# Editing a nanobody against a DUF7848 domain-containing protein

The target was a DUF7848 domain-containing protein from Streptomycetaceae.

Target sequence, possibly a single domain of the protein: MGLTRRYRHMNWTATPDLEPDAPPTLHLFQCNGENEQGILCGQQSAAGEDFEAARGWSFQHLQTNPDHRSYSHVLSRPWRMLPEIEPGPEPIVPLSDTAHG

Starting nanobody, numbered sequentially rather than by an antibody scheme: EVQLVESGGGLVQPGGSLRLSCAASGFPIFMSAMSWVRQAPGKGLEWIGVIYVLGNTNYNPSLKSLVTISRDNSKNTLYLQMNSLRAEDTATYYCARNAAGSDSSDVAGLDIWGQGTTVTVSS

Here is the predicted structure of the unmutated complex.
């Protein structure tokens, strides 16, 4: 008897992990420029929760390395899959204030 | 607390192979460039190589044919594979984290160090 078809109707939601012990979203930028010998620069910002601080490092690095123009933005964002146990009620949106695009 | 712990050192015969491990805690290893360094008895520090965040590697040219750096992000662990070992490869081997904004080929740019694991190559 292979009657697990009811499990196929379970709905799942993927969401950023909001549990109190979840690791934070981290951001960094890495320089992909090369030195005169063709060796990757590889310098990077600190990994941190502040995207703008990580991105800001790239501008500072460019000021002293003006031909290093290629960078990678790297991030780690924890996610969680949750079963839908109780669908929430439909949100009540005041439509008189939503006549904007 | 940020910590690096090396393991896998020991006695090995010339021509042998050895893989060292470096377990990291307190930070995700895949979000930092990571390096290996060694120090032979009575000598200075010698940079071995680096693995960058995106997985590219760069090696000390004199050691390039003997070593391979890899990592396993699910175990938060860095590895150094060494092949065709010679007596001159006897040393204490350290893993280290590259500081943000530093040149990865310079030991001065390494901000967190392990305590080291000793490799002895002897017949």
């Amino acid at each position: 008897m292979g009657l697990t078809r009811r499990y196929r109707h379970m709905n799942w939601t993927a969401t950023p992990d909001l549990e109190p012990d979840a690791p934070p979203t981290l951001h960094l930028f890495q320089c992909n420029g090369e030195n005169e010998q063709g060796i990757l620069c590889g310098q990077q910002s600190a990994a941190g929760e502040d995207f703008e601080a990580a991105r800001g490092w790239s501008f500072q690095h460019l000021q002293t390395n003006p031909d290093h123009r290629s960078y990678s933005h790297v991030l780690s964002r924890p996610w969680r899959m949750l079963p839908e146990i109780e669908p929430g009620p439909e949100p009540i949106v005041p439509l008189s204030d939503t006549a904007h695009g | 607390e940020v910590q690096l712990v090396e393991s896998g050192g020991g006695l090995v015969q010339p021509g042998g192979s050895l893989r060292l491990s470096c377990a990291a805690s307190g930070f995700p290893i895949f979000m930092s460039a990571m390096s290996w360094v060694r120090q032979a008895p009575g000598k200075g520090l010698e940079w071995i190589g680096v693995i960058y965040v995106l997985g590219n590697t760069n090696y000390n040219p004199s050691l390039k044919s003997l070593v391979t750096i890899s990592r396993d992000n699910s175990k938060n662990t860095l590895y150094l594979q060494m092949n065709s070992l010679r007596a001159e490869d006897t040393a204490t081997y350290y893993c280290a984290r590259n500081a943000a904004g530093s040149d990865s080929s310079d030991v001065a740019g390494l901000d967190i160090w392990g305590q080291g694991t000793t490799v002895t190559v002897s017949s």

All structures and binding outcomes described here were computed, and none was measured.

## Step 1: tyrosine 52 to arginine, serine 102 to valine

Predicted binding was far weaker with these edits than for the starting design. The binder's Tyr52, in CDR2, had rested against target Leu40 and Gly42, while Ser102, in CDR3, had grazed target Gln43. The edited nanobody could not be placed reliably, leaving the cause unclear, and both edits were dropped.

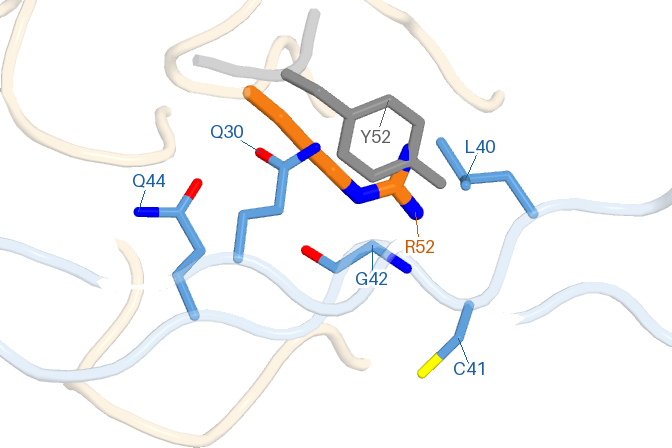
Tyrosine 52 to arginine, with the old side chain gray, the new one orange, and target residues including Leu40 and Gly42 blue. The close-ups each come from a single predicted structure, whose polar contacts are dashed; the discussion ignores those that don't recur across predictions.

## Step 2: asparagine 56 to histidine, asparagine 58 to arginine

This CDR2 pair was expected to hurt and was not kept. Binder Asn56 had leaned on Leu40 in a target loop, and binder Asn58 had brushed the adjacent Ile39. No dependable structure emerged to explain the loss.

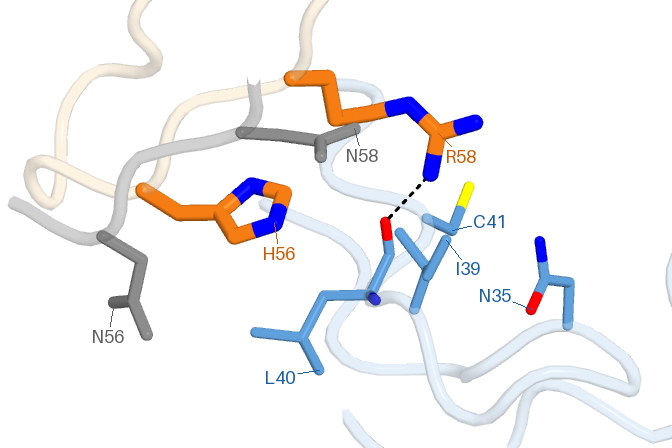
Asparagine 56 to histidine and asparagine 58 to arginine, near target Ile39 and Leu40.

## Step 3: serine 32 to asparagine, tyrosine 52 to isoleucine

Together these edits reduced predicted binding and were discarded. Binder position 32, in CDR1, skimmed target Gln44 before and after. Ile52 retained the tyrosine's contacts with target Leu40 and Gly42 and added Gln30. A flat ring may suit this loop better than a branched side chain, though neither edit was tested alone.

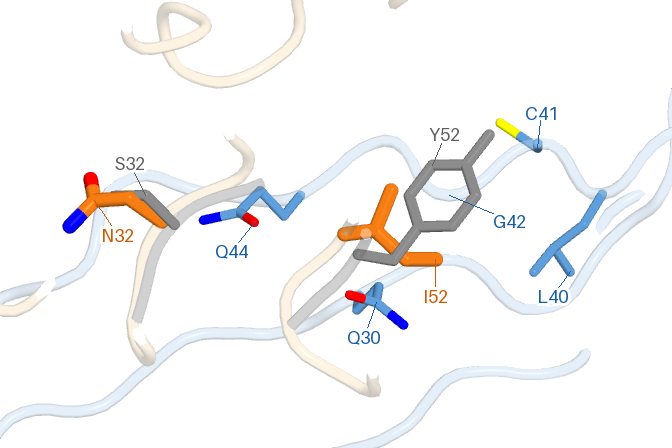
Serine 32 to asparagine and tyrosine 52 to isoleucine, with target Gln30, Leu40, Gly42 and Gln44.

## Step 4: glycine 101 to isoleucine

Isoleucine at this CDR3 position was predicted to be very harmful, so glycine stayed. Binder Gly101 had formed a backbone-to-backbone hydrogen bond with target Gln44, and the variant had no reliable placement. Such a close approach between main chains may depend on glycine's small size or flexibility.

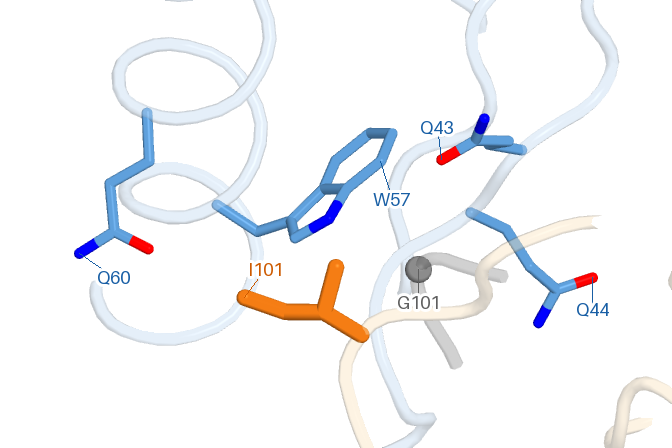
Glycine 101 to isoleucine, beside target Gln43, Gln44 and Trp57.

## Step 5: leucine 54 to aspartate, glycine 101 to histidine

Predicted binding was weaker with this pair, which was dropped. The binder's Leu54, in CDR2, had lain against Gln30 and Val74 on the target's strands. A charge beside valine or bulk at position 101 could have been costly, but the new complex was too uncertain to tell.

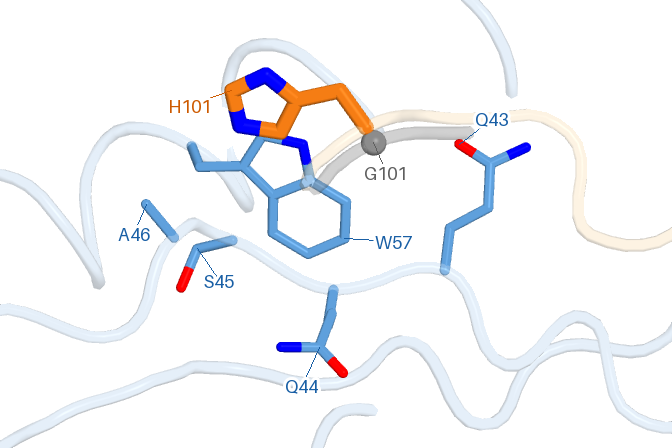
Glycine 101 to histidine, near target Gln44, Ser45 and Trp57.

## Step 6: asparagine 58 to glutamine

This edit left predicted binding essentially unchanged. Where Asn58 had brushed target Ile39, the longer Gln58 hydrogen-bonded to the backbone of target Leu40. Binder Met31 gained contact with target Leu75, while binder Asn56 lost Leu40, so gains and losses may have cancelled. The starting design remained the best design so far.

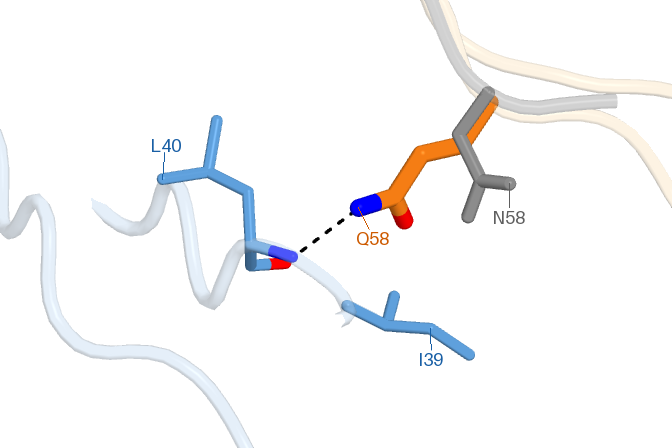
Asparagine 58 to glutamine, beside target Ile39 and Leu40.

## Step 7: isoleucine 29 to phenylalanine, serine 105 to arginine

Predicted binding improved, and both edits were carried forward. Binder position 29, in CDR1, had no consistent target contact before or after. In CDR3, the long Arg105 reached target Ile39, whereas serine had lacked a stable partner. Binder Met31 added target His27 and Val74, although binder Ala33 lost its backbone hydrogen bond to target Gln44 and binder Asn56 left target Leu40. Either the new arginine contact or a shift in CDR1 could have contributed.

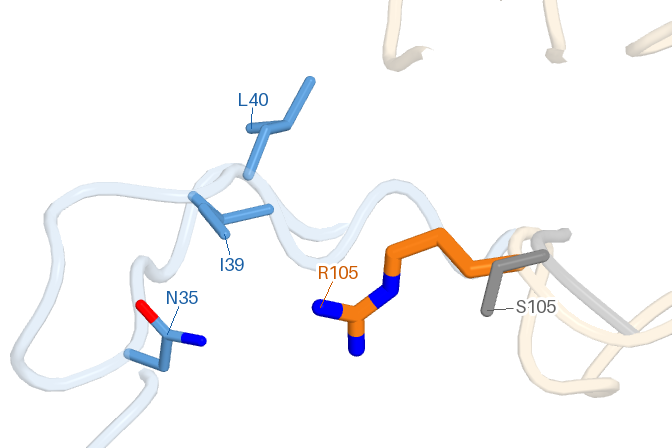
Serine 105 to arginine, with target Asn35, Ile39 and Leu40.

## Step 8: serine 32 to asparagine, tyrosine 52 to phenylalanine

These edits were expected to help and joined the best design so far. Binder Asn32 only skimmed target Gln44, as serine had, and Phe52 kept a ring against target Leu40 and Gly42. Binder Ala33 and Asn56 recovered the contacts lost in step 7, while Arg105 left target Ile39. Asn32 had also appeared in step 3, so the contrast suggested a preference for an aromatic residue at 52, although the parent designs differed.

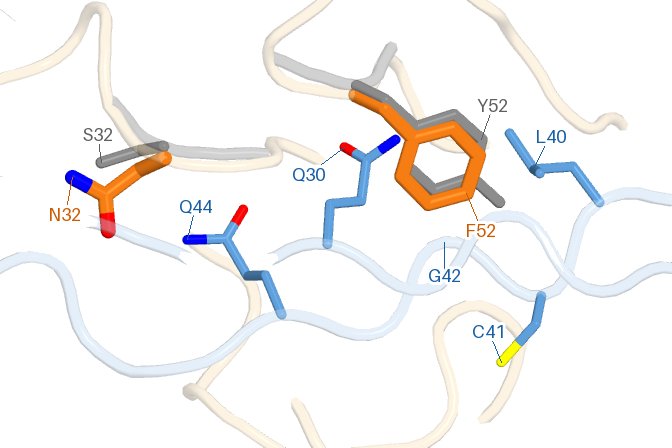
Serine 32 to asparagine and tyrosine 52 to phenylalanine, near target Leu40, Gly42 and Gln44.

## Step 9: asparagine 58 to tyrosine, glycine 101 to histidine

This pair sharply reduced predicted binding and was rejected. Binder Asn58 by now touched target Ile39 and hydrogen-bonded to the Leu40 backbone; Tyr58 kept only the Ile39 contact. His101 preserved the backbone bond with target Gln44 and added contacts with Ser45 and the helix residue Trp57. The lost bond or strain around position 101 may have outweighed that extra packing.

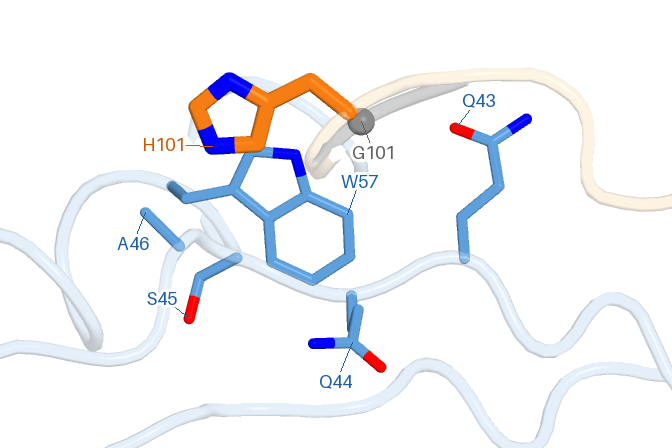
Glycine 101 to histidine, with target Gln44, Ser45 and Trp57.

## Step 10: asparagine 32 to arginine

Arginine here was predicted to be harmful, so the binder kept Asn32. Both residues made only glancing contact with target Gln44, and the contacts did not explain the difference.

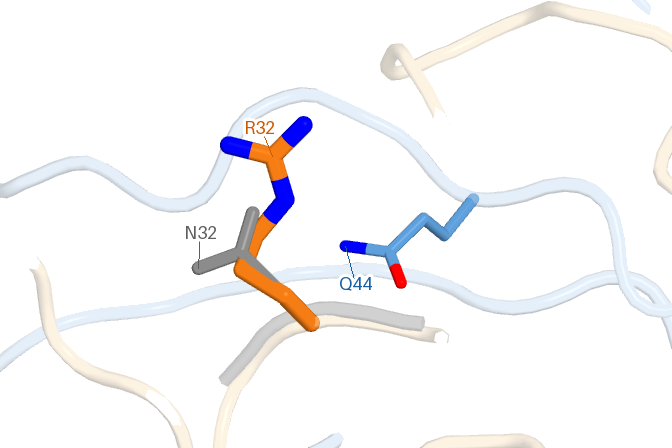
Asparagine 32 to arginine, beside target Gln44.

## Step 11: phenylalanine 52 to tyrosine, serine 102 to threonine

With these edits predicted binding was weaker, and neither was retained. Binder position 52 still met target Leu40 and Gly42, and position 102 still grazed target Gln43. Nothing in the contacts showed whether the added hydroxyl or the added methyl was responsible.

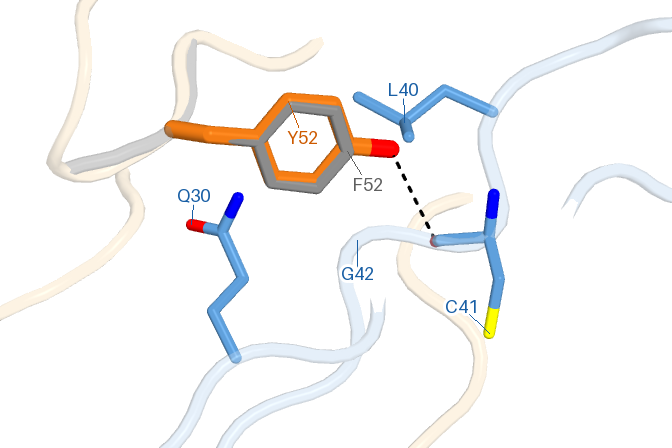
Phenylalanine 52 to tyrosine, near target Leu40, Cys41 and Gly42.

## Step 12: methionine 31 to valine, leucine 54 to glutamine

The pair was predicted to be harmless, but brought no gain and was not kept. In CDR1, the shorter Val31 held target Leu28, Ala47 and the backbone hydrogen bond to Gln44, but lost methionine's contacts with Leu26, His27 and Val74. Binder Gln54 stayed against target Val74 and added a hydrogen bond to Ser72, possibly compensating.

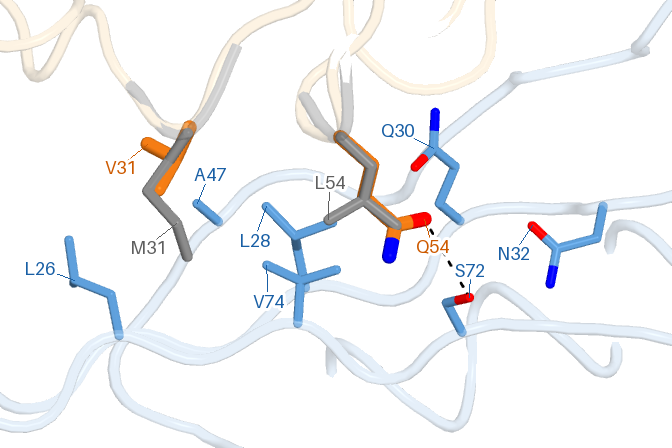
Methionine 31 to valine and leucine 54 to glutamine, with target Leu26, Leu28, Ala47, Ser72 and Val74.

## Step 13: leucine 54 to lysine, serine 102 to arginine

These two positive charges were expected to hurt and were set aside. Binder Lys54 hydrogen-bonded to target Ser72 but gave up Val74, while Arg102, like serine, hardly reached target Gln43. Binder Ala33 also lost its backbone bond to target Gln44. Comparison with step 12 suggested that packing against Val74 mattered more than bonding to Ser72, though both steps involved a second edit.

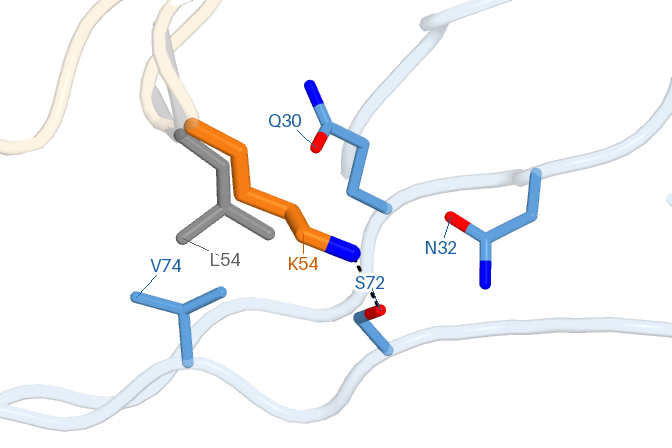
Leucine 54 to lysine, near target Gln30, Ser72 and Val74.

## Step 14: asparagine 56 to methionine

Predicted binding was about the same with methionine, which was not adopted. Binder Met56 rested on target Leu40 as asparagine had, so a more hydrophobic side chain offered no apparent advantage.

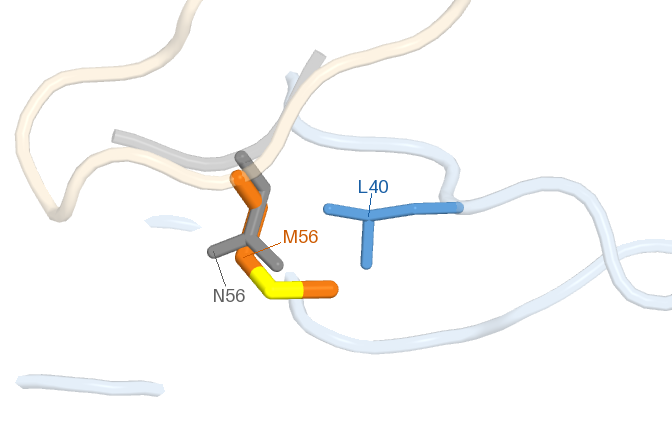
Asparagine 56 to methionine, beside target Leu40.

## Step 15: phenylalanine 52 to tyrosine, serine 104 to threonine

These edits left predicted binding roughly unchanged, and the best design so far stood. Binder Tyr52 kept target Leu40 and Gly42 and hydrogen-bonded to the Cys41 backbone. In CDR3, where Ser104 had only brushed Cys41, Thr104 also bonded to that backbone and touched target Gln43. The new bonds may merely have repaid the cost of removing water from polar groups.

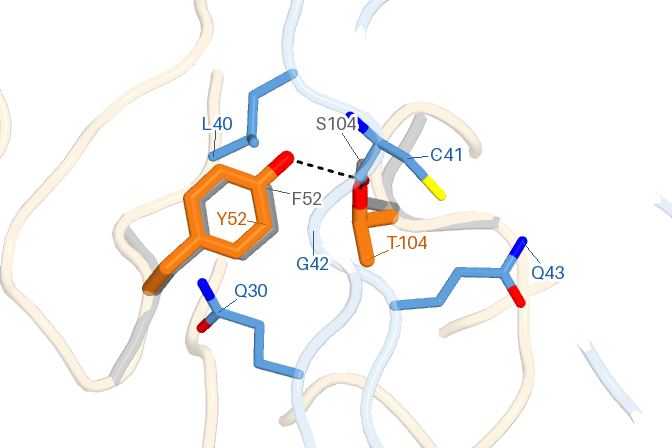
Phenylalanine 52 to tyrosine and serine 104 to threonine, with target Leu40, Cys41, Gly42 and Gln43.

## Step 16: asparagine 56 to glutamine

Predicted binding was stronger with glutamine, and the edit was carried forward. Binder Gln56 lay against target Leu40 just as Asn56 had, so the contacts alone did not account for the gain. Since methionine had made no difference, the benefit may have come from combining extra reach with a polar amide.

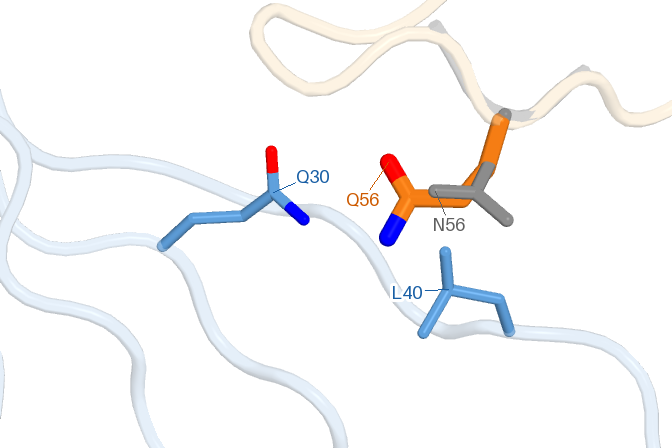
Asparagine 56 to glutamine, near target Gln30 and Leu40.

## Step 17: serine 102 to glycine

Removing this side chain was predicted to be harmless but no help, so serine stayed. Binder position 102 only grazed target Gln43 in either form, suggesting that its hydroxyl contributed little.

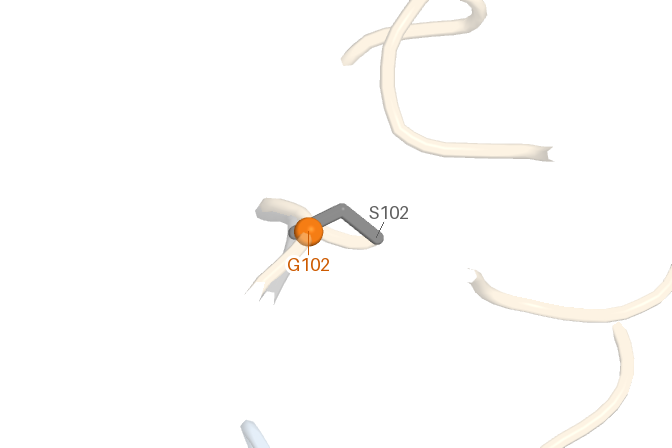
Serine 102 to glycine, with no target residue near enough to be drawn.

## Step 18: phenylalanine 30 to arginine

This CDR1 edit was expected neither to help nor to hurt, and was not kept. Binder Phe30 had sat against Ser76 on a target strand, which Arg30 scarcely reached. That ring contact therefore appeared dispensable.

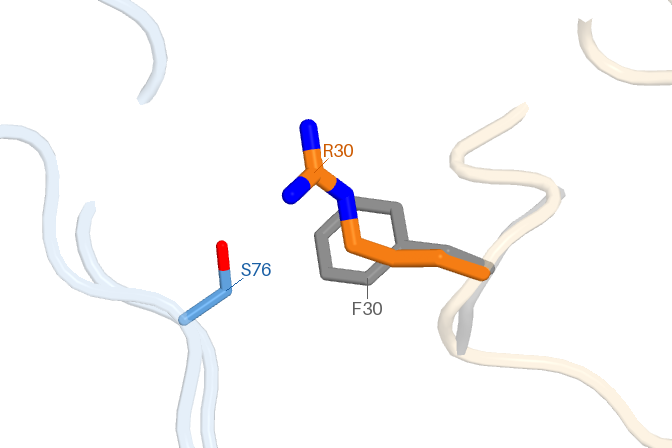
Phenylalanine 30 to arginine, beside target Ser76.

## The final design

The best design overall came from step 16. It carried isoleucine 29 to phenylalanine, serine 32 to asparagine, tyrosine 52 to phenylalanine, asparagine 56 to glutamine and serine 105 to arginine. Its predicted binding was far stronger than the starting design's, and its interface was modelled with moderate confidence.

Final sequence: EVQLVESGGGLVQPGGSLRLSCAASGFPFFMNAMSWVRQAPGKGLEWIGVIFVLGQTNYNPSLKSLVTISRDNSKNTLYLQMNSLRAEDTATYYCARNAAGSDSRDVAGLDIWGQGTTVTVSS

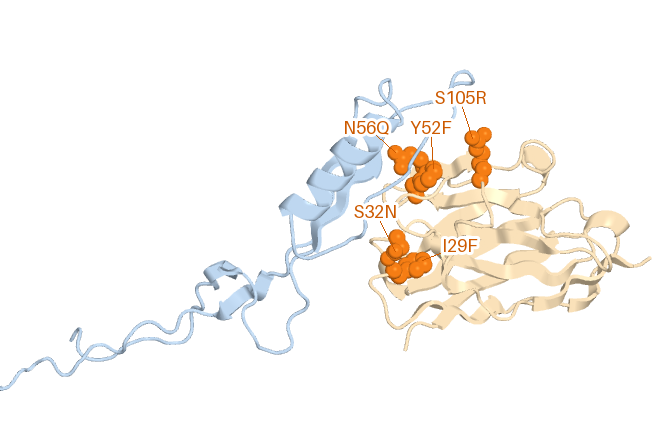
The final complex, with the target pale blue, the binder pale orange and the side chains that differ from the start as orange spheres.

## What the predictions favored

Along the target loop from Ile39 to Ala47, the predictions favored close backbone contact. Binder Met31, Ala33 and Gly101 made backbone hydrogen bonds to target Gln44, and binder Ala100 lay against target Ser45 and Ala46. Around target Leu40, the favored binder residues were an aromatic Phe52, a long polar Gln56 and an amide at 58 able to bond to the backbone. Of the retained edits, only the one at 56 was shown to improve predicted binding on its own.

On the target's strands, the favored design used hydrophobic side chains: binder Pro28, Met31 and Val53 covered the patch around target Leu26 and Leu28, and binder Leu54 met target Val74. Arginine at binder position 30 was tolerated, as was Val31 paired with Gln54.

The predictions argued most strongly against bulk at binder position 101, and also against arginine at 32. Nonaromatic residues at 52, charges at 54, arginine or tyrosine at 58 and residues larger than serine at 102 appeared only in pairs with weaker predicted binding, so the case for avoiding each was less certain. Extra contacts or hydrogen bonds alone were no assurance of a predicted gain.